The target is a response regulatory domain-containing protein from Candidatus Magasanikbacteria.

Target sequence: MPAAKKKILIVEDDVFSLRLYSSRFTQEGFDVIETPEGNVVMRLAEQNKPDIFIVDIMLQDGNGFEIIKDIRADAAFKKTPIVILSNLGQERDIEEGLHLGANEYFVKSNTRLQEIVDTVKRLVE

Starting antibody Fv, numbered sequentially along each chain: VH: EVQLVQSGAEVKKPGESLRISCKGSGYISTAYFLSWVRQMPGKGLEWMGRILISFSLKNYSPSFQGHVTLSADKSISTAYLQWSSLKASDTAIYYCARERFSPYMDDDSWGQGTLVTVSS VL: DIQMTQSPSSLSASVGDRVTITCRASQSISENLNWYQQKPGKAPKLLIYAGDDLMSGVPSRFSGRLSGTDFTLTISSLQPEDFATYYCQQKHRFGQTFGQGTKVEIK

All structures and binding effects here are model predictions, and experiments might show otherwise.

With the starting design as the template, mutant 1 combines VH p.Ala31Ser, VH p.Ser102Asn and VL p.Arg93Pro. VH Ala31 and Ser102 only graze the target around Leu98, while VL Arg93 forms a salt bridge with target Glu96 and rests against His99. The mutant is predicted to bind much more weakly, and no reliable pose emerges. Proline cannot make that salt bridge and constrains the backbone, making it a plausible cause.

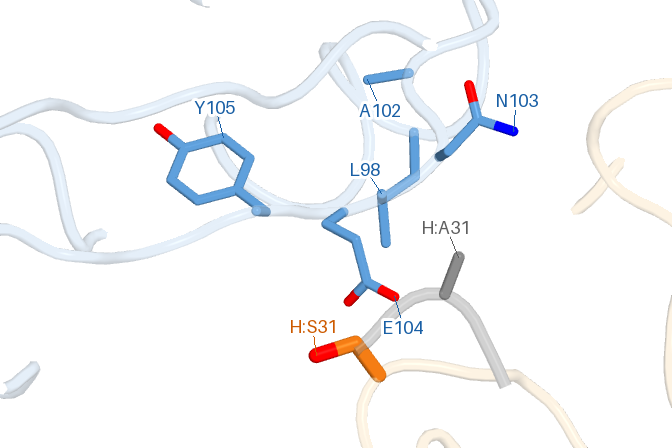
VH p.Ala31Ser overlaid on the template's pose near target Leu98, Asn103 and Glu104, with the old side chain gray, the new one orange and target residues blue. Throughout, dashed lines are the polar contacts of just the one model drawn; the text goes by what most predictions agree on, which may be fewer bonds.

Mutant 2 carries VH p.Leu57Ile, in CDR-H2, and VH p.Phe101Asn, in CDR-H3. The leucine lies against target Glu91 and Glu95, the phenylalanine against Leu98 and His99. Predicted binding is essentially unchanged, so the template stays. VH Ile57 adds target Ile94 to its contacts, whereas Asn101 hardly reaches the old ring's partners. Gains and losses may cancel, including small shifts in the hydrogen bonds of CDR-H1.

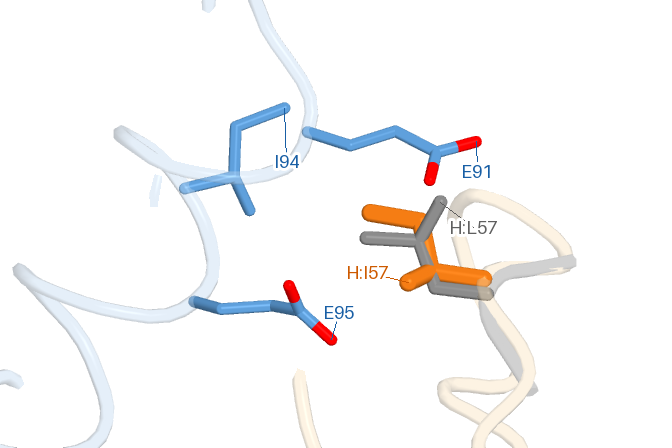
VH p.Leu57Ile beside target Glu91, Ile94 and Glu95.

In mutant 3, VH p.Ser29Tyr replaces a residue that brushes target Asn103 and Glu104, and VL p.His92Thr replaces one with no lasting target contact. It underperforms badly in silico. The complex cannot be placed with confidence; one possibility is that tyrosine is too bulky for this part of CDR-H1.

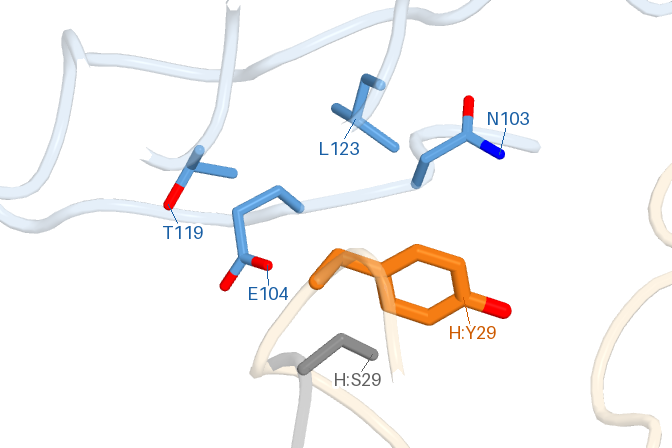
VH p.Ser29Tyr near target Asn103, Glu104, Thr119 and Leu123.

Mutant 4 alters CDR-H3 with VH p.Arg100Pro and p.Ser102Asn. The arginine just reaches target Asn103, and the serine skims Leu98, His99 and Gly101. The pair is predicted to diminish binding and leaves the pose uncertain. Such faint contacts explain little, but proline may distort the loop.

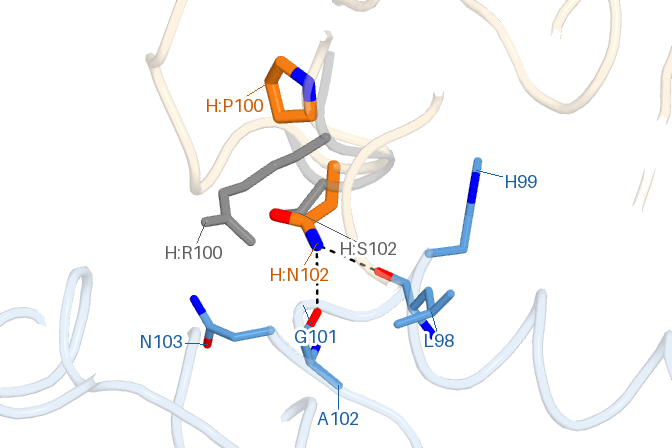
VH p.Arg100Pro and p.Ser102Asn near target Leu98, His99, Gly101 and Asn103.

Mutant 5 replaces three aromatics through VH p.Tyr27Ile, p.Phe33Met and p.Phe101Ser. These respectively lie against target Arg122, graze Leu98, and cover Leu98 and His99. The result is inferior by the score. VH Ile27 loses touch with the target, Met33 remains marginal and Ser101 keeps only target Leu98. VH Thr30 also loses its backbone hydrogen bond to target Glu104, and VH Leu52 leaves target Leu98, suggesting a generally looser fit.

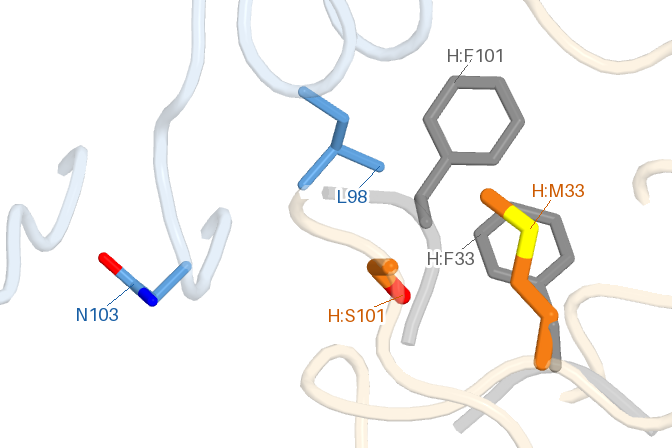
VH p.Phe101Ser and p.Phe33Met near target Leu98 and Asn103, with the old binder overlaid on the new pose.

Mutant 6 has VH p.Tyr27Glu, p.Thr30Val and p.Phe101Gln. Besides the rings facing target Arg122 and Leu98/His99, this changes a threonine that hydrogen-bonds to target Glu104 and the Tyr105 backbone while packing against Tyr105 and Phe106. Predicted binding is far weaker, with no dependable pose. Valine matches threonine's shape but lacks its hydroxyl, which probably compounds the loss of both rings.

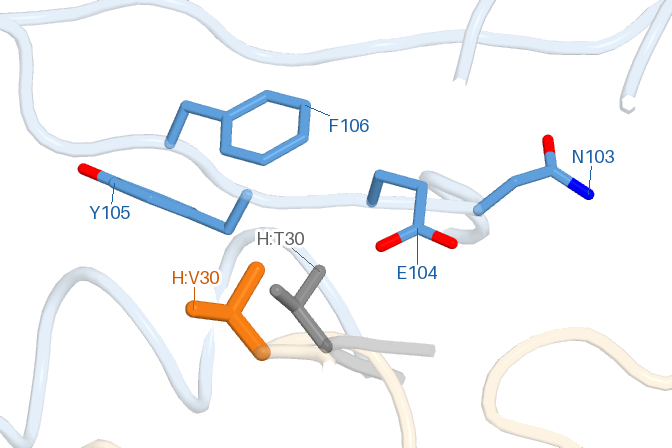
VH p.Thr30Val beside target Glu104, Tyr105 and Phe106.

VH p.Tyr27Asn and VL p.Asp53Asn make up mutant 7. The tyrosine leans on target Arg122; the aspartate, in CDR-L2, has no regular partner on the target. The mutant is markedly inferior by the score and yields no trustworthy pose. A short amide may be a poor substitute for a broad ring against arginine.

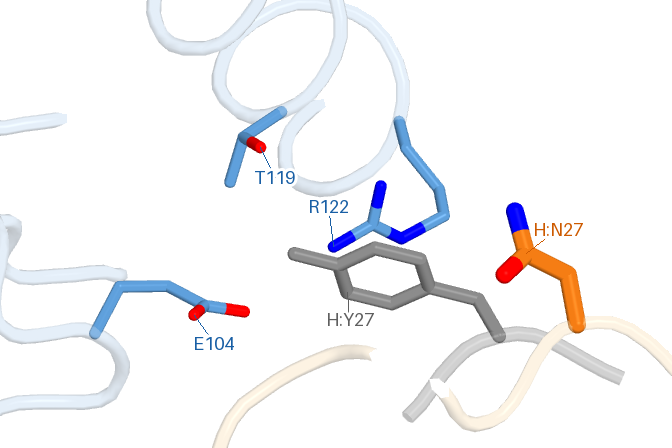
VH p.Tyr27Asn overlaid on the template's pose near target Glu104, Thr119 and Arg122.

Mutant 8 brings together VH p.Tyr27Phe, VH p.Leu52Ile and the framework mutation VL p.Tyr49Arg. The original residues contact target Arg122, Leu98 and, faintly, Lys79, in that order. It is predicted to bind more weakly, and its placement is unresolved. Keeping a ring at VH 27 is not enough here: the missing hydroxyl, altered branching or new positive charge near a lysine could each contribute.

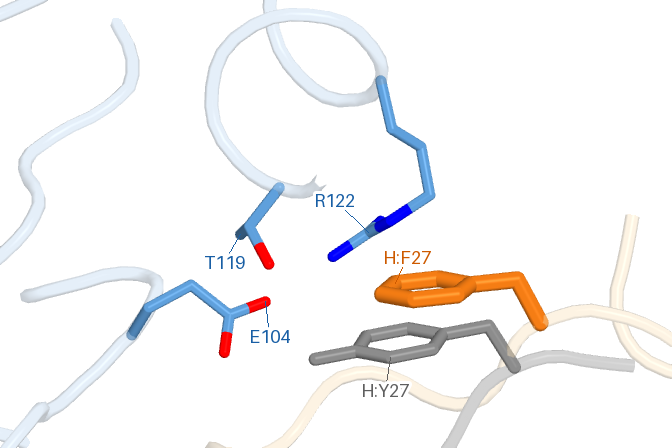
VH p.Tyr27Phe near target Glu104, Thr119 and Arg122.

Mutant 9 joins VH p.Ser29Tyr and p.Arg100Pro with VL p.Asp53Ser. Both VH residues lightly touch target Asn103, the serine also reaching Glu104, while the VL aspartate makes no stable contact. Together they are predicted to diminish binding sharply. No convincing pose results, as with both VH mutations earlier, so crowding or loop distortion is again plausible.

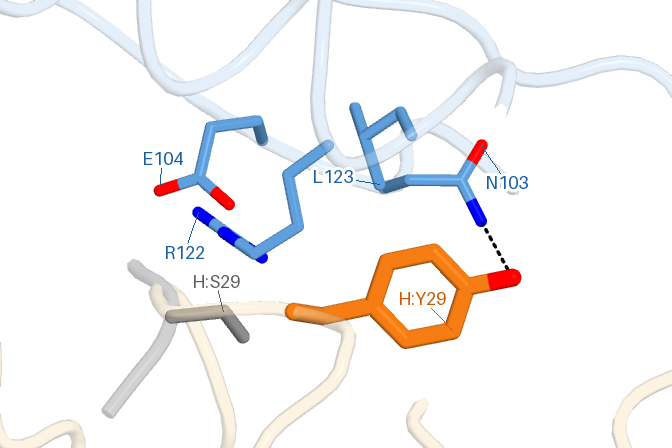
VH p.Ser29Tyr near target Asn103, Glu104, Arg122 and Leu123.

In mutant 10, VH p.Tyr27Met and p.Phe55Tyr change the rings that meet target Arg122 and Ile94, respectively. This design underperforms by a wide margin in silico, without a settled pose. Flexible methionine may support the arginine poorly, and the added hydroxyl may not suit the nonpolar surroundings of the isoleucine.

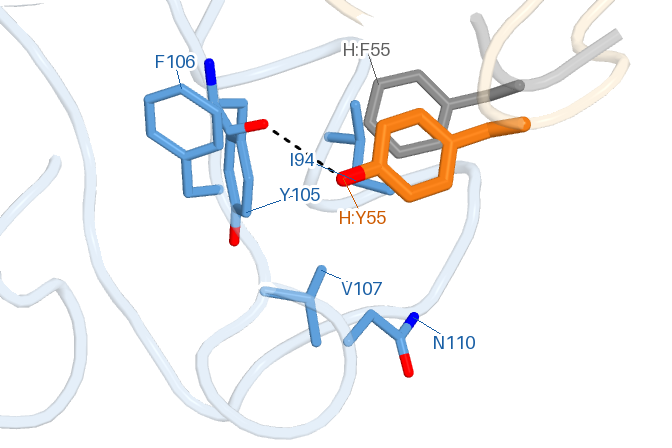
VH p.Phe55Tyr near target Ile94, Tyr105, Phe106 and Val107.

Mutant 11 pairs VH p.Leu57Ile with p.Ser102Asn. The leucine sits on target Glu91 and Glu95, and the serine has only glancing contact with Leu98, His99 and Gly101. The mutant is predicted to bind more tightly and becomes the template, carrying both mutations forward. VH Ile57 again reaches target Ile94, and VH Asn102 hydrogen-bonds to the target Leu98 backbone. Either could supply the gain. Their earlier appearances may have been masked by accompanying prolines or the loss of VH Phe101.

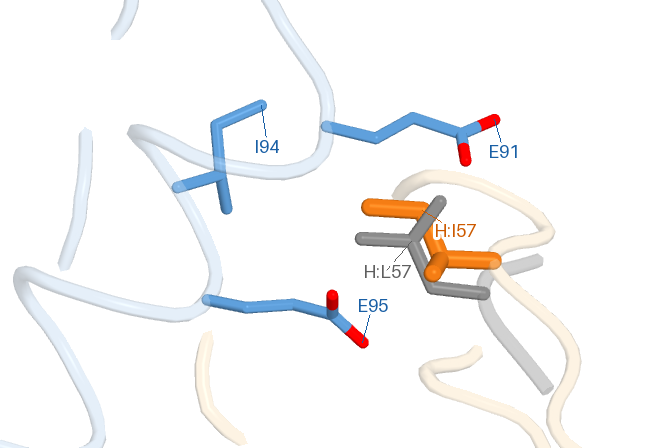
VH p.Leu57Ile against target Glu91, Ile94 and Glu95.

Mutant 12 introduces VH p.Phe55Tyr, VH p.Phe101Asn and VL p.Arg93Pro. In the template, these positions provide packing on target Ile94, packing on Leu98 and His99, and the salt bridge to Glu96. Binding is predicted to be much weaker, and no firm pose is found. Disturbing three contacts along one target helix is probably too much.

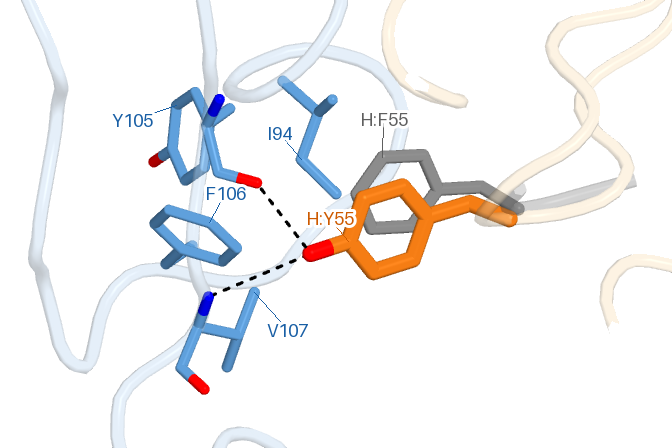
VH p.Phe55Tyr beside target Ile94, Tyr105, Phe106 and Val107.

Mutant 13 consists of VH p.Thr30Ser, p.Phe101Leu and p.Tyr104Phe. The threonine bonds to and packs against the target's Glu104–Phe106 strand, the phenylalanine covers Leu98 and His99, and the tyrosine meets Arg72 and Lys78. It underperforms in silico. VH Ser30 keeps the hydrogen bonds but loses the packing, Leu101 retains only target His99, and VH Phe104 adds target Gly101. VH Asn102 shifts its hydrogen bond from target Leu98 to Gly101. The lost nonpolar contact may outweigh the additions.

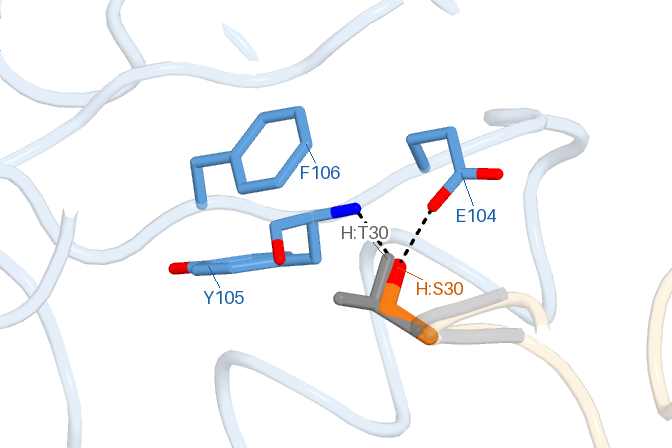
VH p.Thr30Ser beside target Glu104, Tyr105 and Phe106.

Mutant 14 contains VH p.Tyr27Asp, p.Thr30His and p.Met105Trp. The tyrosine rests on target Arg122, the threonine holds the Glu104–Phe106 strand, and the methionine has no persistent contact in this template. The design is far inferior by the score. Yet VH Asp27 forms a salt bridge with target Arg122, VH Trp105 packs against target Asn103, and VH His30 hydrogen-bonds to target Glu115. The histidine keeps the backbone bond to target Glu104 and the Phe106 contact but loses threonine's other hydrogen bonds and Tyr105 packing, which the new contacts seemingly cannot replace.

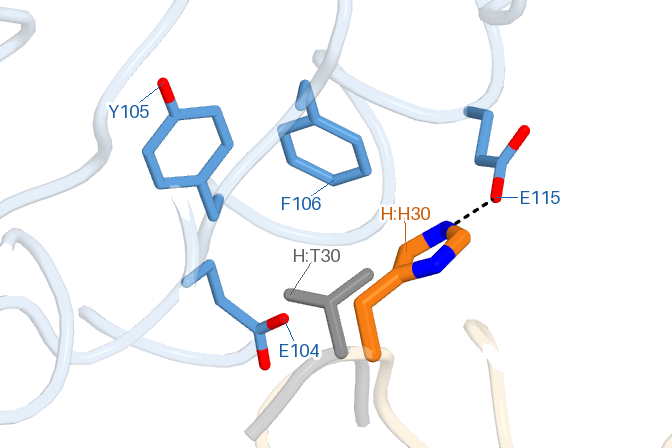
VH p.Thr30His near target Glu104, Tyr105, Phe106 and Glu115.

Mutant 15 combines VH p.Phe55Tyr, at the contact with target Ile94, and VL p.Asn32Tyr, at a CDR-L1 position with no consistent contact. The combination is predicted to diminish binding. VH Tyr55 keeps target Ile94 and hydrogen-bonds to the target Tyr105 backbone, while VL Tyr32 only brushes target His99. VH Asn102 again trades target Leu98 for Gly101. These contacts do not clearly explain the decline.

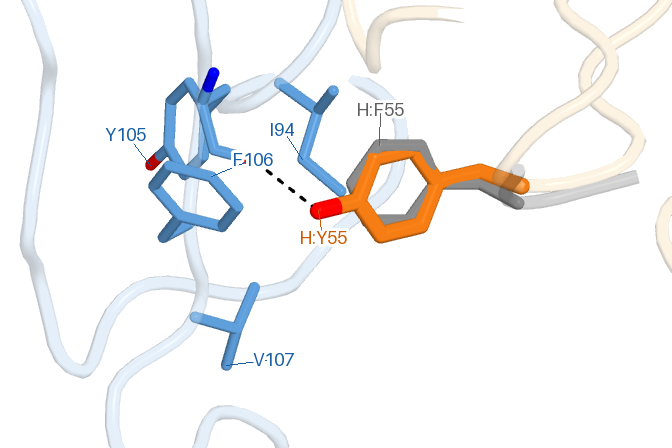
VH p.Phe55Tyr next to target Ile94, Tyr105, Phe106 and Val107.

Mutant 16 carries VH p.Ala31Ser, VH p.Ser54Tyr and VL p.Asp53Ser. The alanine now packs against target Leu98, while the other two residues have no sustained target contact. It outperforms the template in silico and replaces it. VH Ser31 hydrogen-bonds to the target Asn103 backbone, VH Tyr54 reaches target Glu115 with another hydrogen bond, and VL Ser53 stays out of contact. The two new bonds are the likely benefit, though no mutation is tested alone.

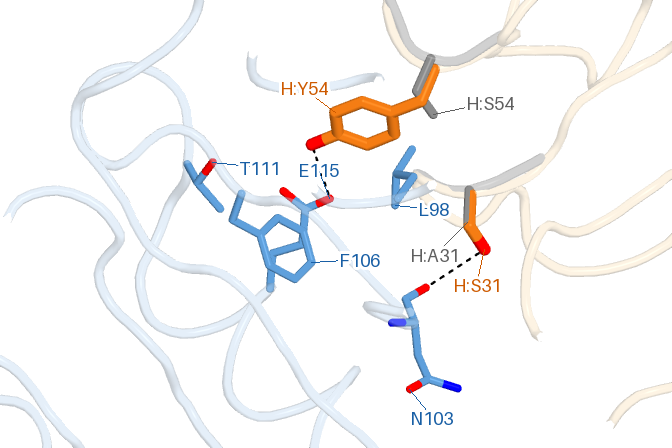
VH p.Ala31Ser and p.Ser54Tyr near target Leu98, Asn103, Phe106 and Glu115.

Mutant 16 is the best design overall, predicted to bind much more tightly than the start, with moderate confidence in its interface. It retains VH p.Ala31Ser, p.Ser54Tyr, p.Leu57Ile and p.Ser102Asn, plus VL p.Asp53Ser.

Final sequence: VH: EVQLVQSGAEVKKPGESLRISCKGSGYISTSYFLSWVRQMPGKGLEWMGRILIYFSIKNYSPSFQGHVTLSADKSISTAYLQWSSLKASDTAIYYCARERFNPYMDDDSWGQGTLVTVSS VL: DIQMTQSPSSLSASVGDRVTITCRASQSISENLNWYQQKPGKAPKLLIYAGDSLMSGVPSRFSGRLSGTDFTLTISSLQPEDFATYYCQQKHRFGQTFGQGTKVEIK

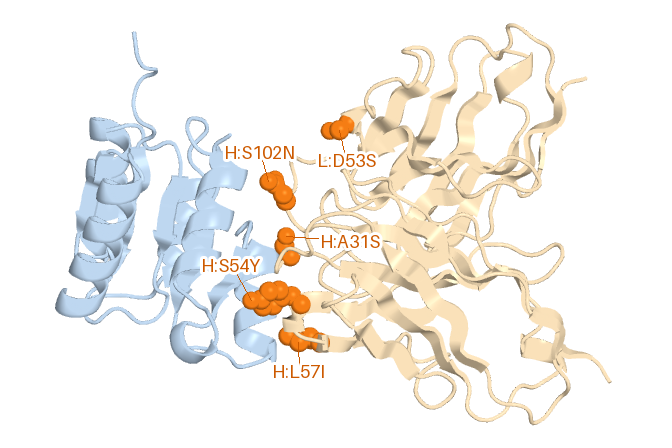
The final complex, with the target pale blue, the binder pale orange and side chains that differ from the start as orange spheres.

The predictions favor a binder that grips both the target's Glu104–Phe106 strand and its helix from Glu91 to His99. At the strand, VH Thr30 supplies a hydroxyl for hydrogen bonding and a methyl for packing. Along the helix, nonpolar side chains fit: VH Phe55 and Ile57 at target Ile94, and VH Phe33, Leu52 and Phe101 at target Leu98. VL Arg93 provides a positive charge for target Glu96, and VL Phe94 lies against target Glu95. Further out, VH Tyr27 and Tyr104 rest on target Arg122 and Lys78.

The favored additions leave these side chains in place and put hydrogen-bonding groups at underused positions: a small serine at VH 31 and a long tyrosine at VH 54. VH Asn102 may help too, although its hydrogen bond does not persist in the final model.

The predictions disfavor replacing VH Tyr27 or Thr30, tyrosine at VH 29 or 55, and proline at VH 100 or VL 93. Each of these appears only alongside other mutations, so the individual blame remains uncertain.